# An antibody Fv against a phage tail fiber protein

The surface this antibody covers is mostly loop, with a short helix at one edge. The heavy chain (HC) lies over a hydrophobic patch flanked by acidic side chains, while the light chain (LC) reaches toward the helix and the backbone beside it. The target is a phage tail fiber protein from Bosea sp. Root670, possibly a single domain of it.

Target sequence: MANLTSYARKKLGDHLVGHAAWTMPSPVYLALFTADPGLSGSFAAEVAGGDYARVNISAALSDADPTSGLIVNSTIITFPTPSASWGVVSHVGLCDAAAAGNLLTRQPLSVARLISSGDPFMLLEGQIQFSFA

Starting design: VH: DVQLQESGPSLVKPSQTLSLTCSVTGDSSSFRIVSWIRKFPGNRLEYMGYVADEGYTKYNPSLKSRISITRDTSKNQYYLDLNSVTTEDTATYYCANYPGKYWGQGTLVTVSA VL: DIVLTQSPATLSVTPGNSVSLSCRASQSIRGNLHWYQQKSHESPRLLIKAASTRASGIPSRFSGSGSGTDFTLSINSVETEDFGMYFCQQYFGLPYTFGGGTKLEIK

A model of the two together, with the target as the first chain:
Amino acid sequence: MANLTSYARKKLGDHLVGHAAWTMPSPVYLALFTADPGLSGSFAAEVAGGDYARVNISAALSDADPTSGLIVNSTIITFPTPSASWGVVSHVGLCDAAAAGNLLTRQPLSVARLISSGDPFMLLEGQIQFSFA
Amino acid sequence: DVQLQESGPSLVKPSQTLSLTCSVTGDSSSFRIVSWIRKFPGNRLEYMGYVADEGYTKYNPSLKSRISITRDTSKNQYYLDLNSVTTEDTATYYCANYPGKYWGQGTLVTVSA
Amino acid sequence: DIVLTQSPATLSVTPGNSVSLSCRASQSIRGNLHWYQQKSHESPRLLIKAASTRASGIPSRFSGSGSGTDFTLSINSVETEDFGMYFCQQYFGLPYTFGGGTKLEIK
């Protein structure tokens, strides 16, 4: 099972078989969620308020491993400091825009975290992984 | 303002453990990530590793068997232990926050018989 | 390990003139490069993060550019307080590595 959303599956599938071209997303952003956004890629559970913003992670991601296809965050990812609680963050997802746009992938965090006002949220190297096998 | 200061012995004998403390003072809250960096004679800088909240660490692979970086959140202190030192470990040792806005003044540690 | 090569090793400049310092990575690090200044008998000071973003409190005469493998720190109208060592550091791959430094000195 890939962690791709329906949107990403269709875009990749159509592109791969030569039916519709898909321009690579650039830049890509990491979004935080308080519940699984699901296959549909719903933003209903995306964190809102408290100075929350998605983070451009284009430079932070590794290339895909030529054997496994694995992509990881090679650098620490730092979110804006919350000015109010962001709630219990349980999932992250890769987006094609800083706001709105499409969710491309989603995955659970290894440990859900309560993100309180004033506490920087950081993802250390290797804490986010993308697999397409 | 925030200040970091390294403390510990300035002279350590080969095969012993080098132990340093980084103390953070000032009006800032505790840092999420603190790094240790050393500067060898000849201006070569080496990143040694970091410790994050909850005690998670990442180490330079060349030091992984010998290094331990820890923290005491109640004292706002961070510790470096480097085992089995040789004269090659003679350097000025710095602690710094991530990504490096605040650095300690540095402490020279000489490893000599 | 990702090797960063800084050039020139020493750069002599008359105050008021502008300079550019080079940092080249042995492989693409995208934009994952910081620049530090270290004056004599002082700790390093963060100048530029993520190749091009000035750190807070850093004068606008400092700027950074580059991506991939080639990076430049530019100092427009060098002031006497700018003399010292400049180091680049990559944070794309572990271990993080530093360049060998460029010494900026008065001509």
């Amino acid at each position: 099972m890939a962690n791709l959303t329906s949107y990403a599956r269709k875009k990749l599938g159509d592109h791969l078989v030569g039916h519709a071209a898909w321009t690579m997303p650039s830049p890509v952003y990491l979004a935080l969620f308080t519940a699984d956004p699901g296959l549909s890629g719903s933003f209903a559970a995306e964190v809102a308020g408290g100075d929350y913003a998605r983070v451009n992670i284009s430079a932070a991601l590794s290339d895909a491993d030529p054997t496994s296809g694995l992509i990881v965050n090679s650098t620490i990812i730092t979110f804006p400091t919350p000015s109010a609680s962001w709630g219990v963050v349980s999932h992250v997802g890769l987006c094609d825009a800083a706001a709105a746009g499409n969710l491309l992938t989603r995955q659970p965090l290894s440990v859900a975290r309560l993100i309180s006002s004033g506490d920087p949220f950081m993802l250390l190297e290797g804490q986010i992984q993308f697999s397409f096998a | 303002d925030v200040q970091l200061q390294e403390s510990g012995p300035s002279l350590v004998k080969p095969s012993q453990t080098l132990s340093l403390t980084c103390s953070v003072t000032g009006d800032s809250s505790s840092f999420r990530i603190v790094s240790w960096i050393r500067k060898f004679p000849g201006n070569r800088l080496e990143y040694m590793g970091y410790v994050a909240d909850e005690g998670y660490t990442k180490y330079n692979p060349s030091l992984k068997s010998r290094i331990s970086i820890t923290r005491d959140t109640s004292k706002n202190q961070y510790y470096l232990d480097l085992n089995s030192v040789t004269t090659e470990d003679t350097a000025t040792y710095y602690c710094a926050n991530y990504p490096g806005k605040y650095w300690g003044q540095g402490t020279l540690v000489t490893v000599s018989a | 390990d990702i090797v960063l090569t800084q050039s020139p090793a020493t750069l002599s400049v008359t105050p008021g003139n502008s300079v550019s310092l080079s940092c080249r990575a042995s492989q693409s690090i995208r934009g994952n490069l910081h620049w530090y200044q270290q004056k004599s008998h002082e700790s390093p000071r963060l100048l530029i993060k993520a190749a091009s973003t000035r750190a807070s409190g850093i004068p606008s005469r400092f700027s950074g550019s580059g991506s991939g493998t080639d990076f430049t720190l530019s100092i427009n109208s060098v002031e006497t307080e700018d003399f010292g060592m400049y180091f680049c550091q990559q944070y794309f791959g572990l271990p993080y590595t530093f360049g060998g430094g460029t010494k900026l000195e008065i001509k």

Numbering runs sequentially along each chain rather than by an antibody scheme. Binder residues carry HC or LC, and all others belong to the target. Every complex here is a model, and every binding outcome is a prediction drawn from it rather than a measurement.

## The tyrosines around Ile76

The first variant combines HC Y50S and HC Y98Q. HC Tyr50, in CDR-H2, lies against Ile76, Leu124 and Glu125 and hydrogen-bonds to the glutamate, while HC Tyr98, in CDR-H3, also rests on Ile76. Predicted binding is greatly reduced from the start, and the model cannot place the antibody reliably. Replacing both rings with smaller polar groups probably uncovers the hydrophobic patch, though their shares cannot be separated.

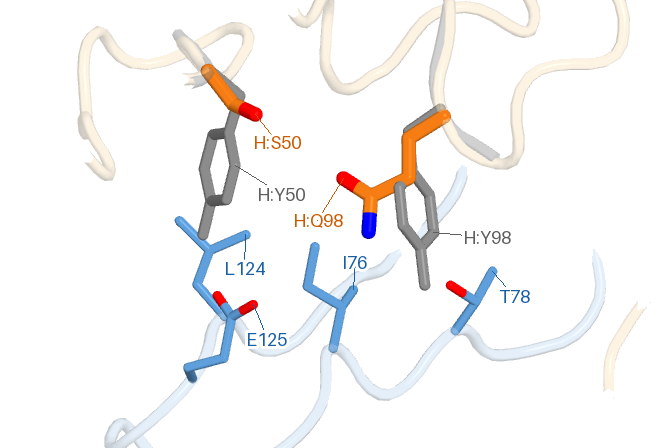
HC Y50S and HC Y98Q overlaid on the earlier pose near Ile76, Leu124 and Glu125, with old side chains gray, new ones orange and target residues blue. The close-ups each come from a single predicted structure, whose polar contacts are dashed; a bond that most other predictions lack is treated as absent in the text.

HC Y98H, made alone, puts a different ring at the position that meets Ile76. It scores far below the starting design, again with no dependable pose. Histidine is smaller and more polar than tyrosine, so aromatic character alone seems insufficient here.

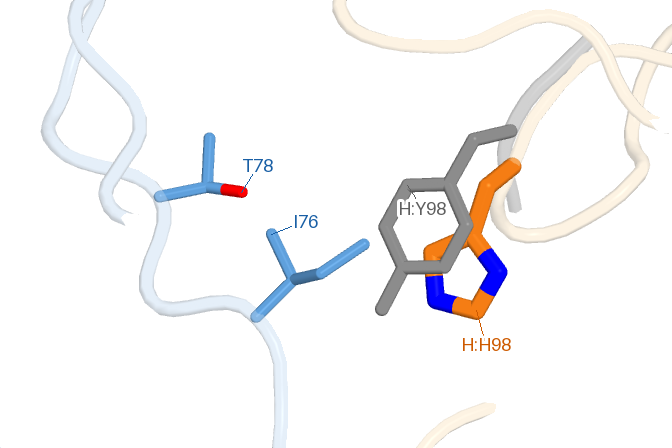
HC Y98H overlaid on the earlier pose beside Ile76 and Thr78.

## The helix edge and neighboring loops

LC F92R changes a CDR-L3 phenylalanine that leans on Ser74. The mutation is predicted to improve binding, and this becomes the best design so far. The arginine hydrogen-bonds to the backbone of Ala59 and Leu61, while LC Arg30 gives up its own bond to Leu61. Carbonyls exposed at the end of a helix are good partners for a guanidinium group, and a phenyl ring cannot offer them a hydrogen bond, which likely explains the gain.

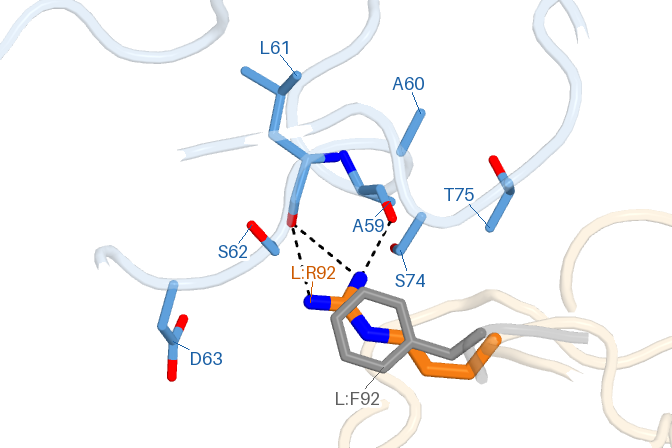
LC F92R with Ala59, Leu61 and Ser74.

On that background come HC A52V, LC N32G and LC G93S. HC Ala52 touches Leu124, LC Asn32 bonds to the Ala59 backbone and contacts Ala59 and Thr75, and LC Gly93 has no lasting contact. The set is computed to be strongly unfavorable, and the complex becomes uncertain. Glycine cannot supply the asparagine's side-chain bond and valine may crowd Leu124, but no mutation is isolated.

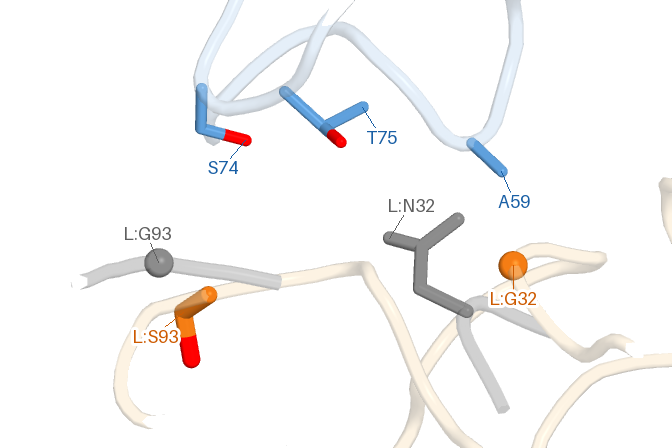
LC N32G and LC G93S near Ala59, Ser74 and Thr75.

The next variant pairs HC Y98F, which removes the hydroxyl from the ring against Ile76, with LC R30L, which replaces a CDR-L1 arginine that touches Ala59 and forms a salt bridge with Asp63. Together they are expected to hurt binding badly, and no trustworthy arrangement emerges. Leucine cannot pair with Asp63, so the loss could come from the LC, leaving open whether the hydroxyl matters.

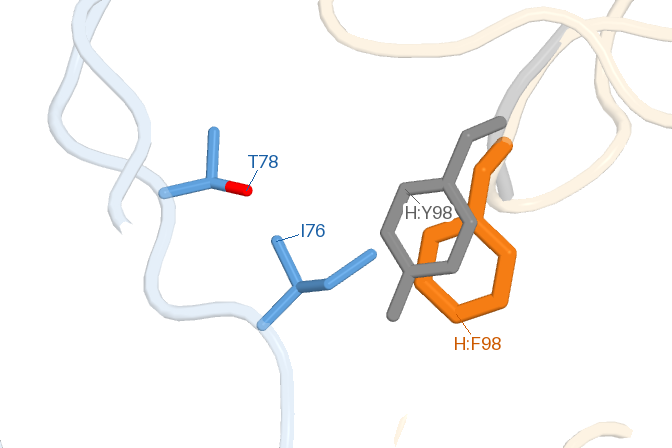
HC Y98F overlaid on the earlier pose beside Ile76 and Thr78.

## The acidic flanks

HC S29I alters a serine that only grazes Gly118 and Pro120, and HC Y50D replaces the tyrosine spanning Ile76, Leu124 and Glu125. This variant scores far below the best design so far, without a reliable placement. The aspartate is the likelier culprit, since it would remove the ring and bring negative charge close to Glu125.

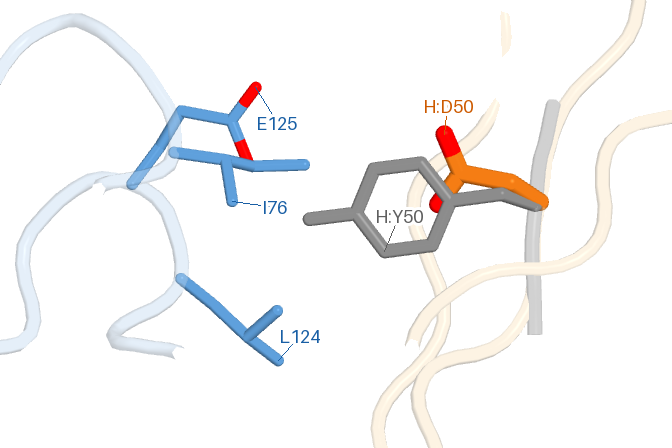
HC Y50D overlaid on the earlier pose among Ile76, Leu124 and Glu125.

HC R32K, LC R30K and LC G31T arrive together. HC Arg32 now lies along Asp119, Pro120 and Met122 and forms a salt bridge with Asp119. LC Arg30 meets Ala59 and Asp63, and LC Gly31 just brushes Ala59. Predicted binding is improved, and all three mutations are carried forward. Both lysines keep the salt bridges and packing, although HC Lys32 sits near the like charge of Arg113, and the threonine remains peripheral. Lysine evidently serves at both aspartates, but the contacts do not explain the gain.

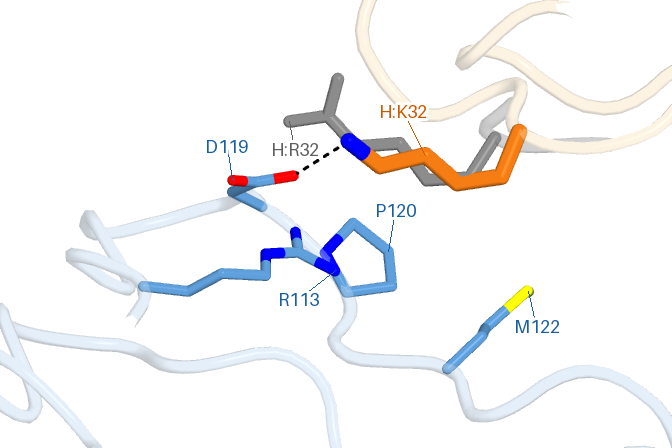
HC R32K with Arg113, Asp119, Pro120 and Met122.

## CDR-H2 along Leu124 and Glu125

HC K58R changes a lysine that makes only glancing contact with Glu125. Predicted binding is essentially unchanged, so the lysine stays. The arginine does form a salt bridge with Glu125 and a hydrogen bond to its backbone. Perhaps the cost of desolvating and ordering these groups offsets what they add.

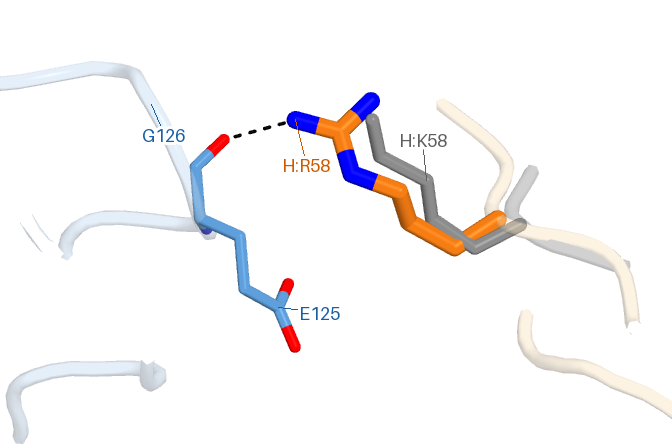
HC K58R beside Glu125 and Gly126.

HC Y56I replaces a ring resting on Leu124, and LC K30R restores arginine at the position facing Ala59 and Asp63. The pair scores about level with the best design so far and is not kept. Both new residues hold their predecessors' contacts, while LC Asn32 loses touch with Thr75. An aliphatic side chain appears adequate against Leu124, though small opposing effects could be hidden.

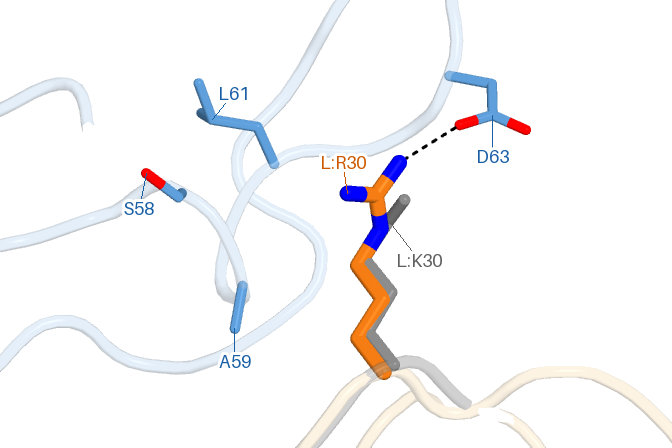
LC K30R with Ser58, Ala59, Leu61 and Asp63.

## The central patch and its rim

HC K32L removes the lysine that pairs with Asp119 and lies on Pro120 and Met122. With it, HC Y50W enlarges the ring that touches Ile76 and bonds to Glu125. The combination is predicted to impair binding severely, and the pose is no longer well defined. Leucine forfeits the salt bridge, and the bulkier indole may not fit or present its donor where the hydroxyl was.

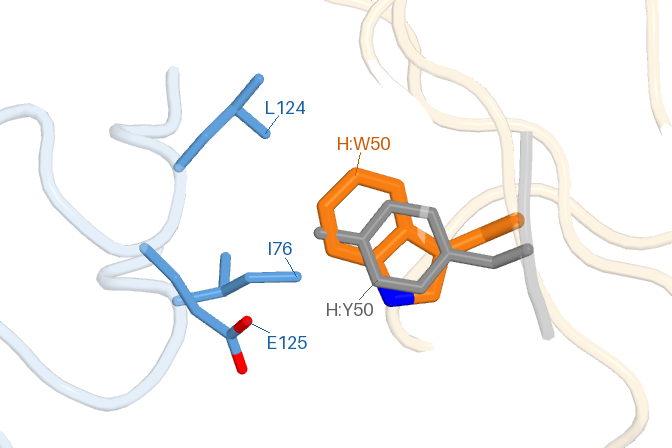
HC Y50W among Ile76, Leu124 and Glu125.

Next are HC S30N, HC Y56E and LC N32V. The serine contacts Pro120, the tyrosine covers Leu124, and the asparagine bonds to the Ala59 backbone while touching Thr75. Predicted binding falls steeply, with no settled complex to inspect. Glutamate would put a charge against a leucine and near Glu125, and valine cannot make the asparagine's hydrogen bond. Either could account for the drop.

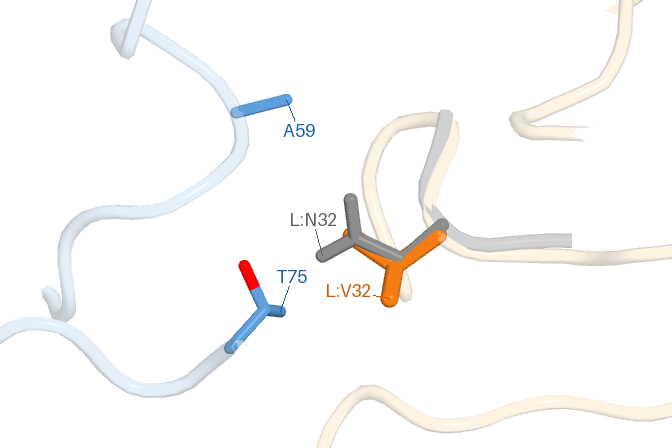
LC N32V overlaid on the earlier pose near Ala59 and Thr75.

HC Y50F and LC Y96F take the hydroxyls off two tyrosines that hydrogen-bond to Glu125, the first of which also touches Ile76. This is computed to be highly unfavorable, and the model loses a clear binding mode. Since both rings remain, the result points to the hydroxyls, at least as a pair. A carboxylate enclosed by an interface probably needs donors to replace the water it loses.

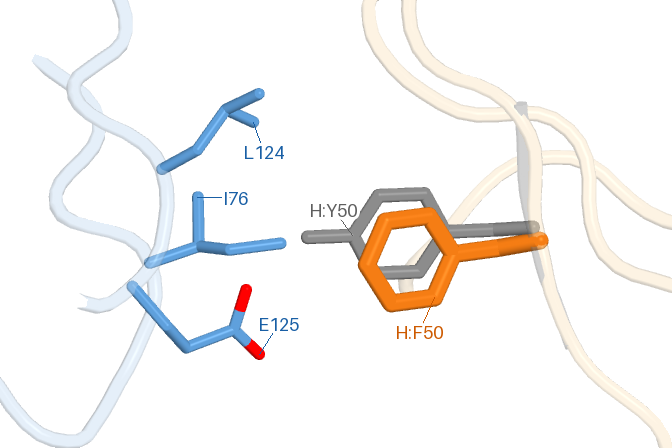
HC Y50F overlaid on the earlier pose with Ile76, Leu124 and Glu125.

HC Y98D, a single mutation, exchanges the ring on Ile76 for a short acid. It scores far below the best design so far and cannot be positioned with confidence. As with histidine, the likely trouble is that a smaller, more polar group covers isoleucine poorly, here with a charge to desolvate as well.

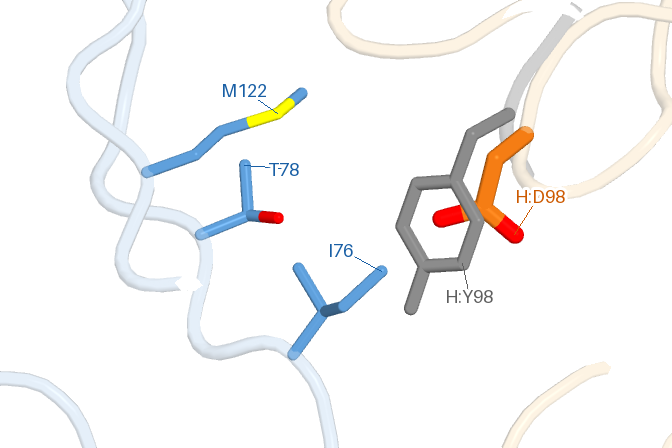
HC Y98D overlaid on the earlier pose near Ile76, Thr78 and Met122.

## The loop from Asp119 to Glu125

HC Y56I and HC K58R now appear together, replacing the tyrosine on Leu124 and the lysine at the fringe of Glu125. The pair is expected to help binding and becomes the best design so far. Isoleucine keeps the Leu124 contact, and arginine again engages both the side chain and backbone of Glu125, while HC Ser30 loses its contact with Pro120. Neither mutation gave a predicted gain in its earlier variant. The smaller neighbor may let the arginine settle better, but the contacts look much as before, and the earlier isoleucine variant also carried LC K30R.

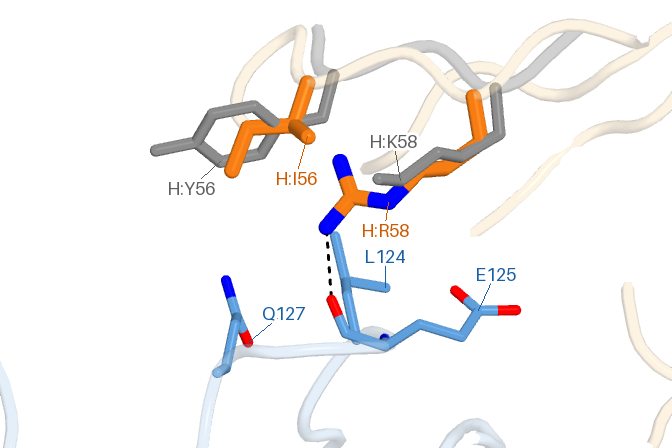
HC Y56I and HC K58R beside Leu124, Glu125 and Gln127.

From there, HC K32L is combined with HC E54D and HC I56N. The lysine pairs with Asp119 and touches Pro120 and Met122, the glutamate has no consistent target partner, and the isoleucine sits on Leu124. Predicted binding is reduced, and the variant is set aside. Leucine still reaches Pro120 and Met122 but loses the salt bridge, the aspartate stays out of contact, and asparagine meets Leu124 with a more polar surface. The lost charge pair and the poorer hydrophobic match are both plausible causes.

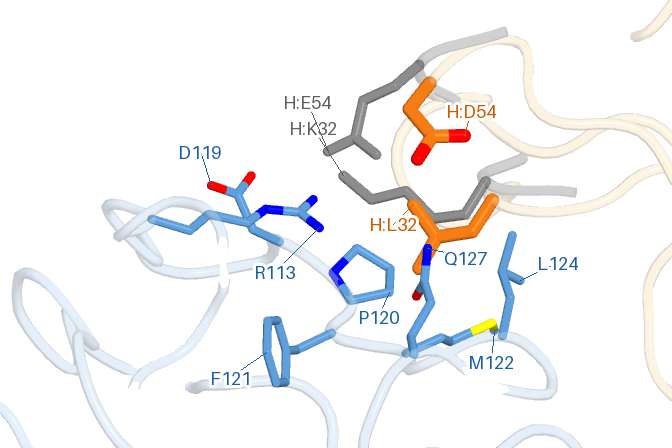
HC K32L and HC E54D with Asp119, Pro120, Met122 and Leu124.

HC I56L reshapes the side chain on Leu124, while HC R58Y replaces the arginine bound to Glu125. This variant scores far below the best design so far, and its placement is unreliable. Tyrosine cannot form the salt bridge and may be awkwardly bulky here, though an effect of the leucine cannot be excluded.

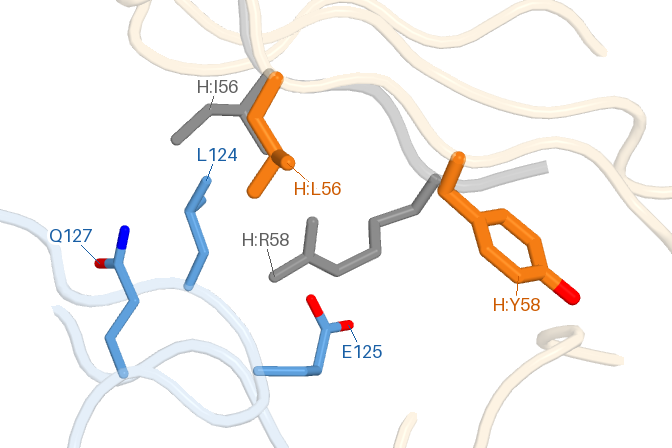
HC I56L and HC R58Y overlaid on the earlier pose near Leu124, Glu125 and Gln127.

HC Y50R, HC R58K and LC Y96F change three residues that bond to Glu125, with HC Tyr50 also covering Ile76 and Leu124. They are predicted to impair binding heavily, and no convincing pose results. Positive charge near the glutamate apparently cannot make up for the lost ring and hydroxyls, although the individual effects are unresolved.

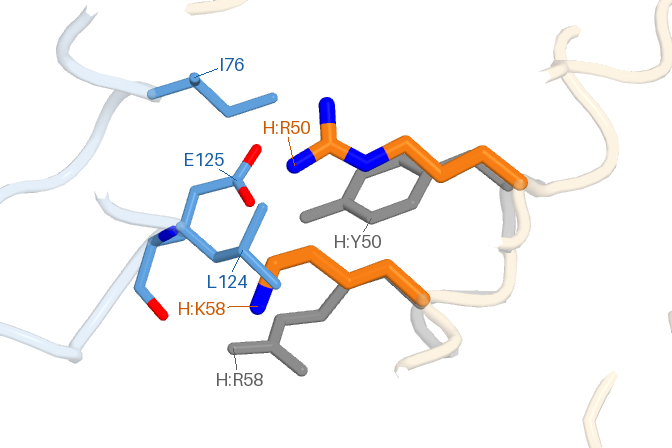
HC Y50R and HC R58K overlaid on the earlier pose with Ile76, Leu124 and Glu125.

## What this surface asks of a binder

The best design overall carries HC R32K, Y56I and K58R with LC R30K, G31T and F92R. Its predicted binding is far better than the start's, and its interface is modeled with confidence.

Final design: VH: DVQLQESGPSLVKPSQTLSLTCSVTGDSSSFKIVSWIRKFPGNRLEYMGYVADEGITRYNPSLKSRISITRDTSKNQYYLDLNSVTTEDTATYYCANYPGKYWGQGTLVTVSA VL: DIVLTQSPATLSVTPGNSVSLSCRASQSIKTNLHWYQQKSHESPRLLIKAASTRASGIPSRFSGSGSGTDFTLSINSVETEDFGMYFCQQYRGLPYTFGGGTKLEIK

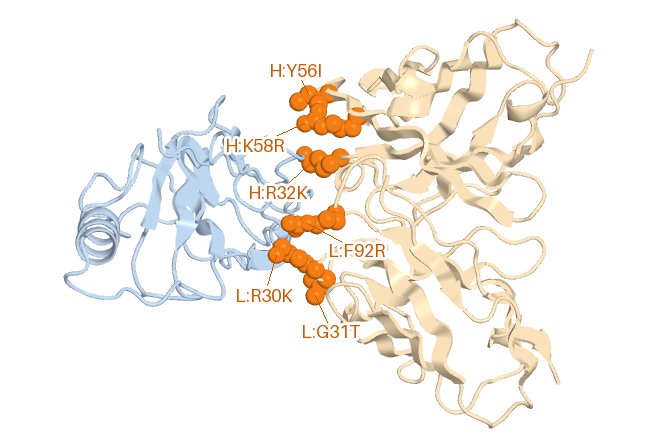
The whole final complex, with the target pale blue, the binder pale orange and side chains that differ from the start as orange spheres.

The predictions favor hydrophobic cover over Ile76, Met122 and Leu124. HC Tyr50 and HC Tyr98 appear central, since every variant changing either scores far lower, though only position 98 is changed alone. HC Ile33, which is never varied, and HC Ala52 complete the cover, with isoleucine or tyrosine at HC 56.

Around that patch, they favor donors and positive charge. Glu125 takes the hydroxyls of HC Tyr50 and LC Tyr96, along with HC Arg58, whose predicted benefit appears only alongside HC Ile56. Asp119 suits lysine or arginine at HC 32. At the helix edge, LC Arg92 and LC Asn32 bond to exposed backbone, LC Arg92 also bonds to Ser74, and LC Tyr91 rests on Thr75. Basic residues are preferred at LC 30, although in the final model the lysine touches Ala59 without the Asp63 salt bridge.

The predictions argue against small polar or acidic residues over the hydrophobic patch, against stripping the hydroxyls around Glu125, and against trading the rim's charged or hydrogen-bonding side chains for nonpolar ones.